# Fitting a nanobody to the helices of SqdX

A tryptophan, with its broad aromatic ring, lies beside a histidine on one helix of SqdX, a protein from an unclassified Faecalibacterium. Small alanines and aliphatic side chains share that helical face, and arginines line its edges. Our binder against this site is a nanobody of 118 residues.

Target sequence: MTVEDRQKCRAALWHWKLIERQTDPRNLSWAQALRRTAAYYERRDPIRAGILKERYRRHRTEEQVLEELHIGRTTYQKANTDLMSTLAVYAAQEGAL

Starting nanobody: QVQLVESGGGLVQPGGSLRLSCAASGFTLSNYDVNWYRQVPGQGLEWVTSITPDDFTLYADSVKGRFTVSRDNPKSTVSLQMNSLKPEDTGVYYCMAVNSENLDVRHWGQGTQVTVSS

Predicted starting complex, target first:
Amino acid sequence: MTVEDRQKCRAALWHWKLIERQTDPRNLSWAQALRRTAAYYERRDPIRAGILKERYRRHRTEEQVLEELHIGRTTYQKANTDLMSTLAVYAAQEGAL
Amino acid sequence: QVQLVESGGGLVQPGGSLRLSCAASGFTLSNYDVNWYRQVPGQGLEWVTSITPDDFTLYADSVKGRFTVSRDNPKSTVSLQMNSLKPEDTGVYYCMAVNSENLDVRHWGQGTQVTVSS
């Protein structure tokens, strides 16, 4: 995953609630990639699903997320990397990357 | 001192145009997502558009096709070109910058008034 692709994935995560409400074809591909990413973790990983909700949908600070999920910074950083990698795979499949 | 300052607001008739500017001082916008919001009378804060460091843009459906956001990293500015303005575009327009590498670093401007009235 390139630096540019990682930045696009981070921007898409951060703007997720806005992207999901758009009808622009560019945003539909990202919206679907984000939906698939959330669905992937919702049934199997409460930490990563919690980060998607608290960090990227609710825009809570990193510290608030660590406290809410009862996780440490190393666990959070690993989970964030996983989220962006999973999103990048789905975004490529949807044609957004 | 870190500041984000909007300018370019004013009174315009329906169908007219305005160009808003958002200028950073004390920091550079090159690593920032820049967001435009508006406070519409009688309503909450409404998102208008966003632009990333790599010029990835997003628009609210209500302004798509009429508004264009752009950035000028050497000048540390972001501009919002607003065309075909409608009375419902009336409000205070704020720019807000979020550091793309540290999402907890956020700066708000003071706002600039846009009034669309015949």

Every structure here is computed, and every verdict on binding comes from a prediction about the interface, with nothing measured. Residues are numbered sequentially along each chain, without an antibody numbering scheme.

At the start, the nanobody's CDR2 loop lies against the target's His15, Ile19 and Trp30, while CDR3 meets Trp14 and the region around Arg55. Framework residue Trp47 rests on the target's Leu18 and Gln22. Each trial edits the baseline, meaning the best nanobody so far, and is compared with it.

## Trial 1: Positions 33, 99 and 102

Serine goes in place of Asp33 in CDR1, and aspartate in place of both Asn99 and Asn102 in CDR3. Asp33 only grazes the target's Ala11 and His15, and neither asparagine makes a lasting contact.

Predicted binding is about the same, and the baseline stays. Ser33 brushes the target's Ala11, while the new aspartates find no partner, so little changes at the interface.

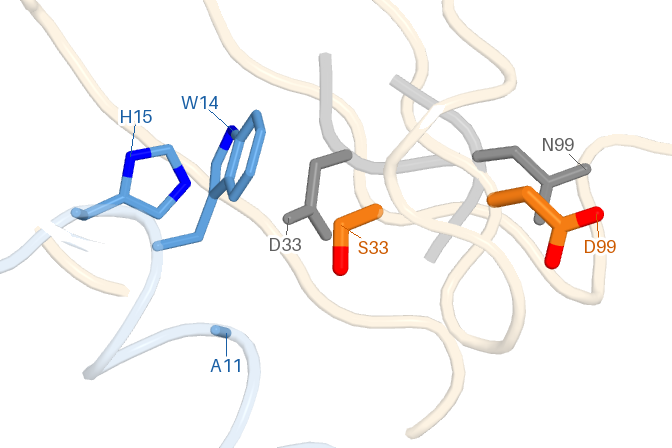
Serine in place of Asp33 and aspartate in place of Asn99, with old side chains gray, new ones orange, and the target's Ala11, Trp14 and His15 blue. In every panel, a dashed line is a polar contact in that particular model; only those that persist from model to model count as bonds in the text.

## Trial 2: Positions 50, 54 and 56

CDR2 receives lysine in place of Ser50, leucine in place of Asp54 and lysine in place of Phe56. Ser50 sits against the target's His15, Asp54 near the similarly charged Glu4, and Phe56 against Trp30.

The variant ranks far worse and cannot be placed reliably on the target. Losing an aromatic contact and bringing lysines toward an arginine-rich surface could both be costly, but their effects cannot be separated.

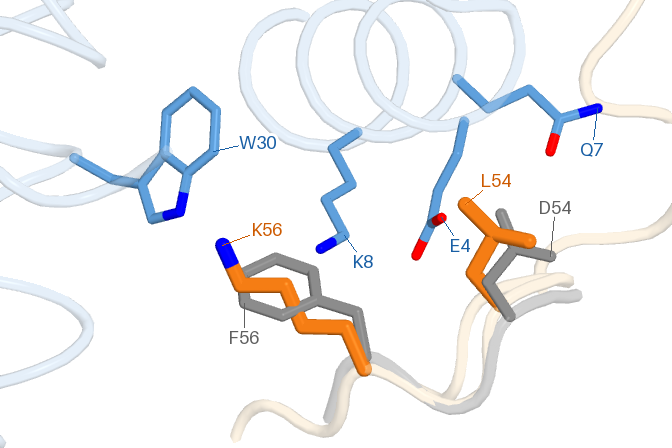
Lysine in place of Phe56 and leucine in place of Asp54, laid onto the baseline's pose near the target's Glu4, Gln7, Lys8 and Trp30.

## Trial 3: Positions 50, 57 and 58

Still in CDR2, we try histidine in place of Ser50, glutamine in place of Thr57 and tyrosine in place of Leu58. Ser50 and Leu58 both contact the target's His15, Leu58 also meets Ile19, and Thr57 skims Arg26.

Computed binding goes down sharply, with no dependable pose. All three replacements are larger, so crowding around the target's His15 is a plausible cause.

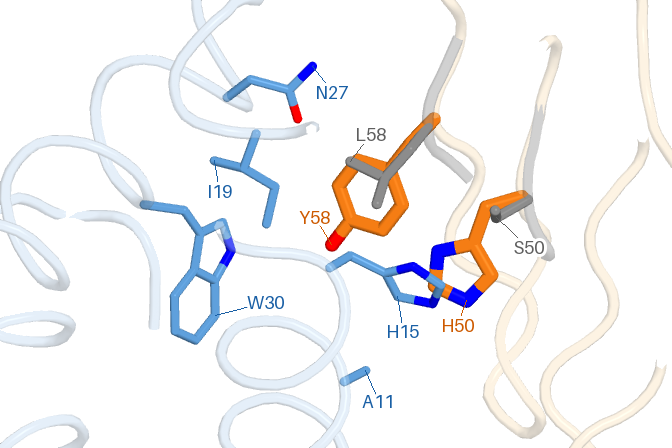
Tyrosine in place of Leu58 and histidine in place of Ser50, overlaid on the baseline's pose by the target's His15, Ile19 and Trp30.

## Trial 4: Position 99

The only edit is aspartate in place of Asn99, a CDR3 residue with no stable hold on the target.

This is predicted to weaken binding, and the pose becomes uncertain. Contacts do not explain the loss. The same edit was tolerated with its companions in trial 1, so its effect seems to depend on context.

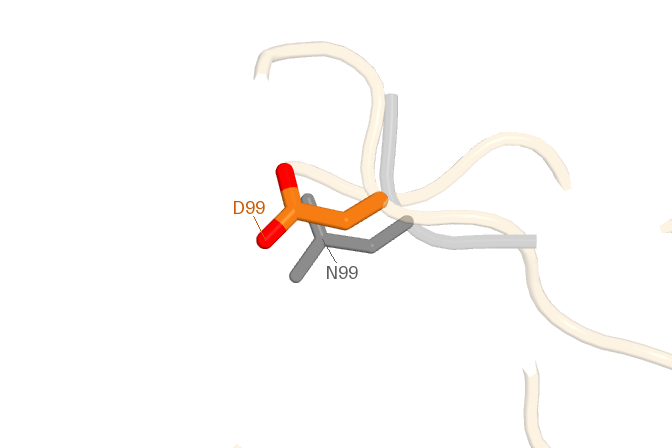
Aspartate in place of Asn99, with no target residue near enough to be drawn.

## Trial 5: Positions 52, 53 and 103

CDR2 takes leucine in place of Thr52 and valine in place of Pro53, and CDR3 takes glutamine in place of Leu103. Thr52 just reaches the target's Ala11, Pro53 has no regular partner, and Leu103 lies against Trp14.

Predicted binding is much stronger, and this design becomes the baseline. The nanobody shifts on the target. Leu52 now presses against the target's His15 and Val53 against Gln7, while Gln103 touches Trp14 and Arg10 and hydrogen-bonds to the Arg10 backbone.

Elsewhere, the binder's Asp33 settles against the target's His15, Trp47 reaches Arg21, and Asp54 forms a salt bridge with Arg26, though Lys64 no longer rests on the target's Asp24. Fuller packing along the helix probably helps, but the credit belongs to the edits as a group.

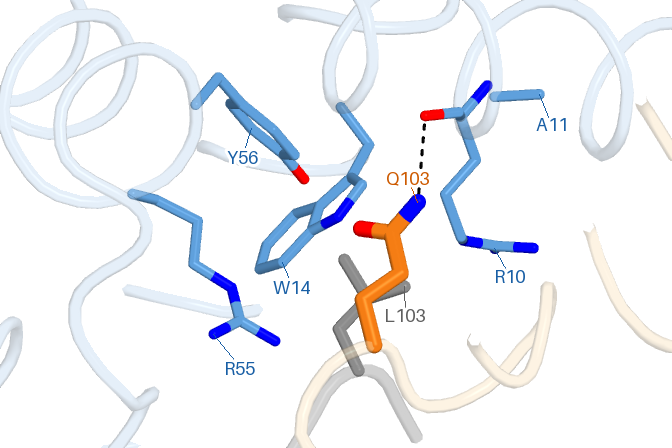
Glutamine in place of Leu103, among the target's Arg10, Trp14, Arg55 and Tyr56.

## Trial 6: Positions 58, 104 and 106

We put isoleucine in place of Leu58, glycine in place of Asp104 and alanine in place of Arg106. In CDR2, Leu58 covers the target's His15, Ile19 and Gln22. In CDR3, Arg106 leans on the target's Trp14, while Asp104 forms a salt bridge with Arg55, touches Thr61 and hydrogen-bonds to the backbone of Glu62, despite their shared charge.

The design ranks far worse, and no convincing pose emerges. Glycine cannot replace the carboxylate's bonds, alanine has little reach, and isoleucine branches differently from leucine. Any of these might contribute.

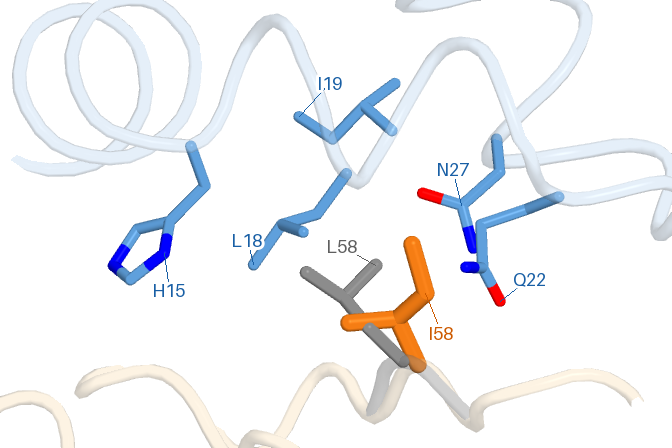
Isoleucine in place of Leu58, set onto the baseline's pose beside the target's His15, Ile19 and Gln22.

## Trial 7: Positions 31, 53 and 102

Each loop gets an edit: leucine in place of Asn31, isoleucine in place of Val53 and serine in place of Asn102. Val53 lies against the target's Gln7, which Asn31 only brushes, and Asn102 grazes Arg55.

Computed binding goes down, so the edits are dropped. Ile53 still meets the target's Gln7, and the binder's Glu101 gains a hydrogen bond to it, but Leu31 and Ser102 hold nothing. These small changes offer no clear explanation.

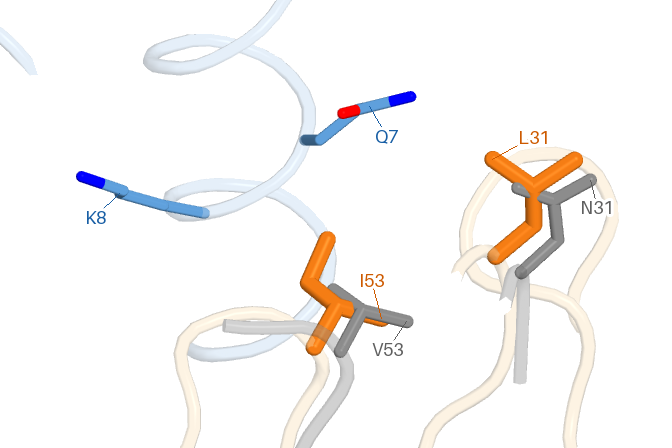
Isoleucine in place of Val53 and leucine in place of Asn31, near the target's Gln7 and Lys8.

## Trial 8: Position 33

CDR1 receives phenylalanine in place of Asp33, which currently rests on the target's His15 and hydrogen-bonds to it.

The edit is predicted to strengthen binding and is carried forward. Phe33 spreads across the target's Ala11, Trp14 and His15. The binder's Leu52 gains contact with Ala11, although Gln103 lets go of Arg10. A ring probably suits this largely nonpolar patch better than a carboxylate, which is costly to strip of water even when it makes a hydrogen bond.

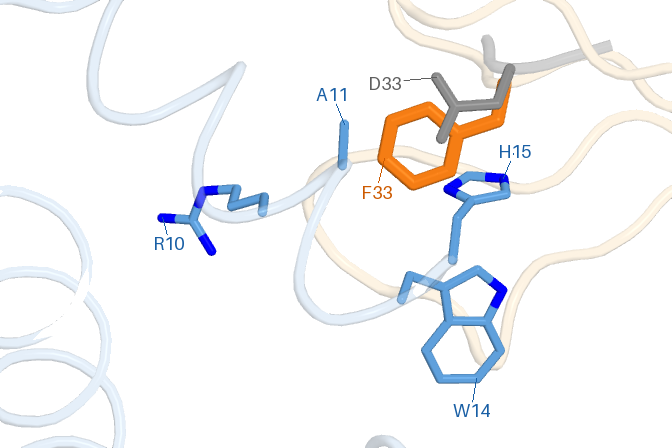
Phenylalanine in place of Asp33, facing the target's Arg10, Ala11, Trp14 and His15.

## Trial 9: Position 98

Isoleucine goes in place of Val98, a CDR3 residue that sits against the target's Trp14.

The design ranks better and is the new baseline. Yet Ile98 only skims the target's Trp14. The binder's Phe33 trades Trp14 for Arg10, Val53 and Phe56 reach the target's Lys8, and Asp54 gives up Lys8 and its salt bridge with Arg26. The extra carbon may act indirectly, by adjusting how neighboring side chains sit.

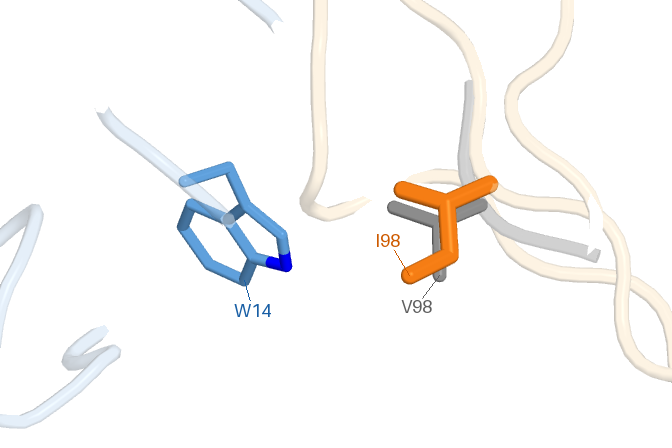
Isoleucine in place of Val98, next to the target's Trp14.

## Trial 10: Positions 98, 100 and 104

CDR3 takes lysine in place of Ile98, threonine in place of Ser100 and glutamate in place of Asp104. Ile98 lightly touches the target's Trp14, and Ser100 its Gln7 and Arg10. Asp104 still holds the target's Arg55, Thr61 and Glu62 backbone.

Predicted binding is weaker, and the baseline stands. Thr100 makes a backbone hydrogen bond with the target's Arg10, but Lys98 merely brushes His15, and Glu104 keeps only a faint touch on Thr61. The binder's Phe33 and Phe56 also lose some packing. Glutamate may be too long for aspartate's bonding geometry, though the lysine could equally be responsible.

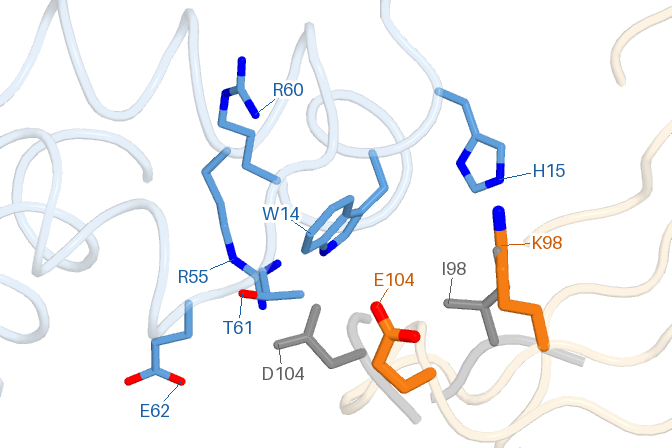
Glutamate in place of Asp104 and lysine in place of Ile98, with the target's Trp14, His15, Arg55, Thr61 and Glu62.

## Trial 11: Position 52

We try lysine in place of Leu52, the CDR2 residue lying over the target's Ala11 and His15.

Computed binding drops steeply, and the nanobody no longer has a trustworthy pose. This edit stands alone, so the loss is its own. It probably forces a charged group into a snug, mostly nonpolar space with no acidic partner.

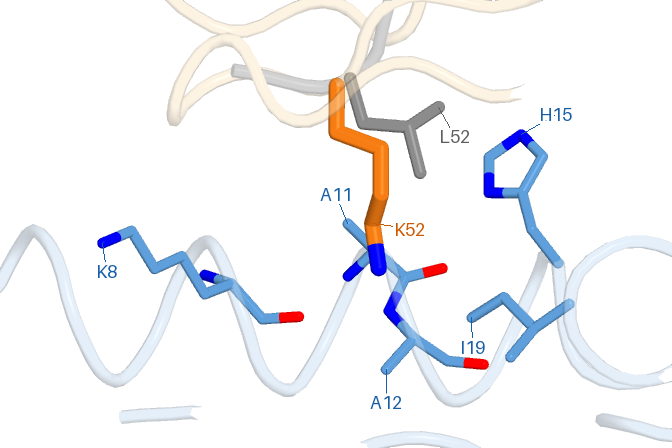
Lysine in place of Leu52, superimposed on the baseline's pose near the target's Lys8, Ala11 and His15.

## Trial 12: Positions 55, 99 and 103

The edits are glycine in place of Asp55, aspartate in place of Asn99 and leucine in place of Gln103. Asp55, in CDR2, forms a salt bridge with the target's Arg26. Asn99 has no steady partner, and Gln103 lies on the target's Trp14.

This variant ranks far worse. Leu103 meets the target's Arg10 and Trp14, but Gly55 and Asp99 contact nothing consistently. The binder's Phe56 and Ile98 gain packing while Phe33, Trp47 and Val53 lose some. The missing salt bridge is one suspect, and Asp99, unfavorable alone in trial 4, is another.

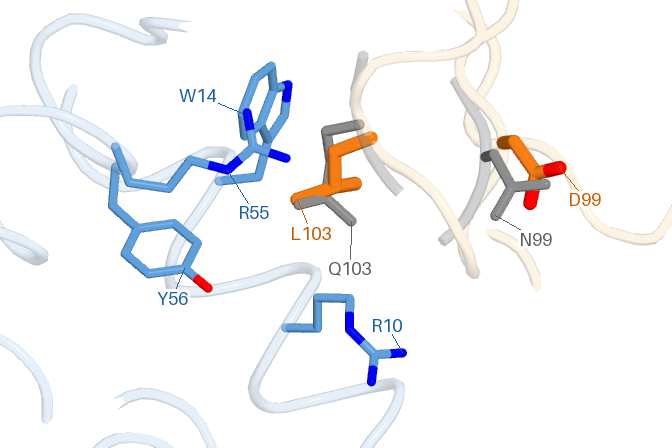
Leucine in place of Gln103 and aspartate in place of Asn99, with the target's Arg10, Trp14, Arg55 and Tyr56.

## Trial 13: Position 100

Aspartate goes in place of Ser100, which sits in CDR3 just within reach of the target's Gln7 and Arg10.

Predicted binding is essentially unchanged, so serine stays. Asp100 leans on the target's Gln7 and hydrogen-bonds to it. Such a bond may do little more than replace one with water.

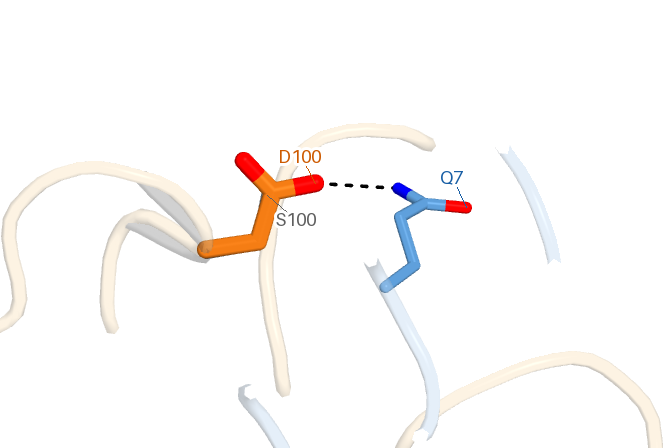
Aspartate in place of Ser100, beside the target's Gln7.

## Trial 14: Positions 30, 52 and 55

We place aspartate in place of Ser30, histidine in place of Leu52 and tyrosine in place of Asp55. Ser30, in CDR1, grazes the target's Gln7. Leu52 covers the target's Ala11 and His15, and Asp55 pairs with Arg26.

Together they are predicted to weaken binding greatly. Asp30 finds no partner, and His52 keeps the target's Ala11 but loses His15. Tyr55 touches the target's Lys8 and makes a backbone hydrogen bond with Arg26, without the charge pairing. The binder's Trp47, Val53 and Phe56 lose contacts too. Disturbing both the nonpolar packing and the salt bridge probably outweighs the gains.

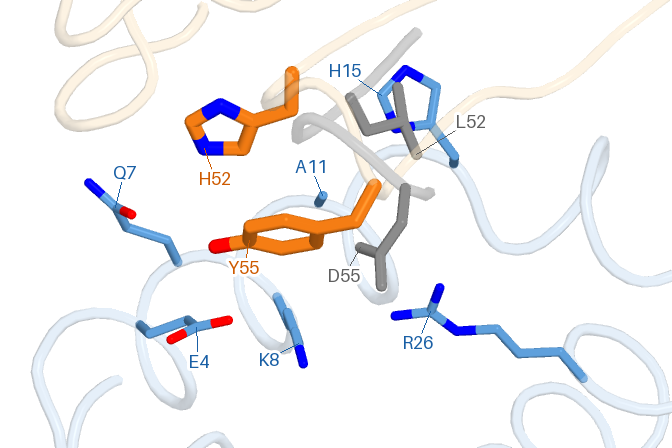
Tyrosine in place of Asp55 and histidine in place of Leu52, near the target's Lys8, Ala11, His15 and Arg26.

## Trial 15: Positions 54, 103 and 105

This trial puts glycine in place of Asp54, phenylalanine in place of Gln103 and isoleucine in place of Val105. Only Gln103 has a steady contact at present, with the target's Trp14.

The design ranks about level with the baseline, which is retained. Phe103 reaches the target's Arg10, Trp14 and Tyr56, and the binder's Ser100 and Glu101 gain backbone hydrogen bonds with Arg10. Gly54 and Ile105 stay out of contact. The added contacts either matter little or are offset by the other edits.

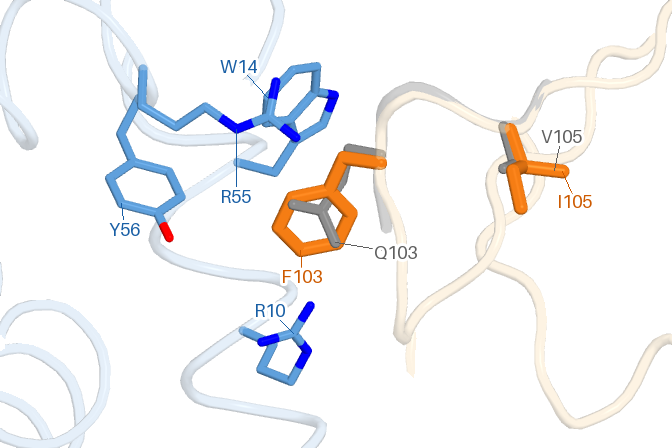
Phenylalanine in place of Gln103 and isoleucine in place of Val105, with the target's Arg10, Trp14, Arg55 and Tyr56.

## Trial 16: Position 103

The single edit is tyrosine in place of Gln103, the CDR3 residue resting on the target's Trp14.

Computed binding goes down, and glutamine remains. Tyr103 nonetheless touches the target's Arg10, Trp14, Arg55 and Tyr56 and hydrogen-bonds to the Arg10 backbone. The binder's Glu101 gains a salt bridge with the target's Arg6, while Phe56 loses Lys8. The contacts do not account for the result, a reminder that touching more need not mean fitting better.

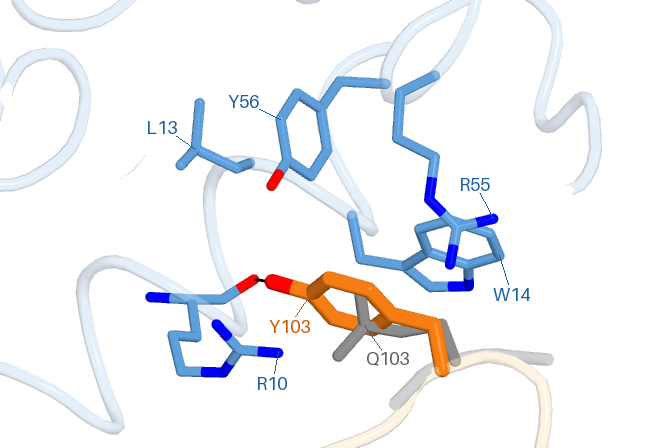
Tyrosine in place of Gln103, surrounded by the target's Arg10, Trp14, Arg55 and Tyr56.

## Trial 17: Position 52

In CDR2 we try alanine in place of Leu52, which contacts the target's Ala11 and His15.

Predicted binding is weaker, and leucine is kept. Ala52 hardly reaches the target's Ala11 and misses His15, although the binder's Phe33 and Ile98 close in on Trp14. Alongside the lysine result, this suggests that the position needs enough bulk as well as nonpolar character.

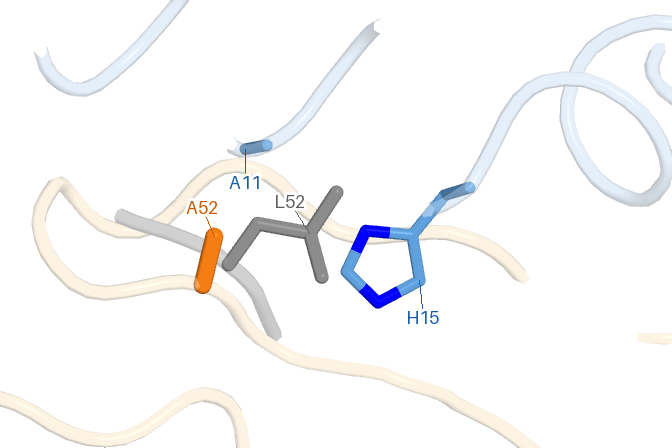
Alanine in place of Leu52, opposite the target's Ala11 and His15.

## Trial 18: Position 31

CDR1 gets arginine in place of Asn31, which only brushes the target's Gln7.

Computed binding holds steady, and the baseline is unchanged. Arg31 makes no lasting contact and probably remains in solvent, where its charge matters little.

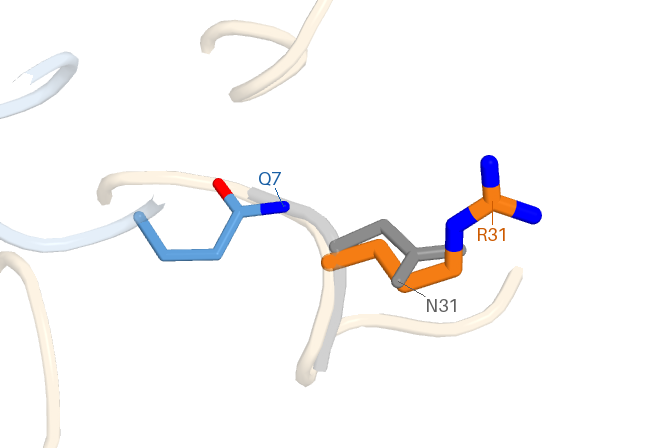
Arginine in place of Asn31, near the target's Gln7.

## What the target wants from a binder

The best design is the baseline reached in trial 9. It carries Phe33, Leu52, Val53, Ile98 and Gln103, ranks far better than the start, and has a confidently predicted interface.

Final nanobody: QVQLVESGGGLVQPGGSLRLSCAASGFTLSNYFVNWYRQVPGQGLEWVTSILVDDFTLYADSVKGRFTVSRDNPKSTVSLQMNSLKPEDTGVYYCMAINSENQDVRHWGQGTQVTVSS

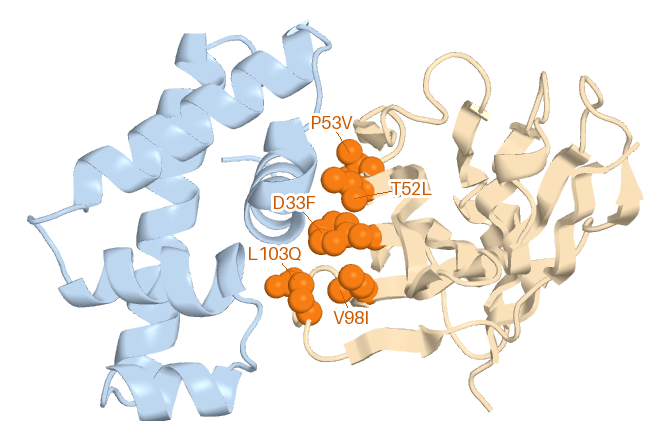
The whole final complex, with the target pale blue, the binder pale orange and the side chains that differ from the start as orange spheres.

The predictions favor nonpolar cover for the target's Ala11 and His15, supplied by an aromatic ring at binder position 33 and leucine at 52. They also prefer isoleucine to valine at 98. These preferences have the clearest support, because single edits test them.

Around that center, the binder's Val53 lies on the target's Gln7 and Lys8, Phe56 spans Lys8 to Trp30, Leu58 covers His15, Ile19 and Gln22, and Trp47 meets Leu18 and Arg21. The binder's Gln103 rests on the target's Trp14 and ranks above tyrosine there. At the edges, the predictions favor keeping the binder's Asp55 and Asp104, paired with the target's Arg26 and Arg55, though neither is tested alone.

The predictions argue against charge or a very small side chain at binder position 52 and, less firmly, against bulk at 50 or aspartate at 99. Peripheral edits at 31 and 100 make little predicted difference on their own. What the models reward is a close fit to the central helix, and extra contacts elsewhere are no reliable substitute.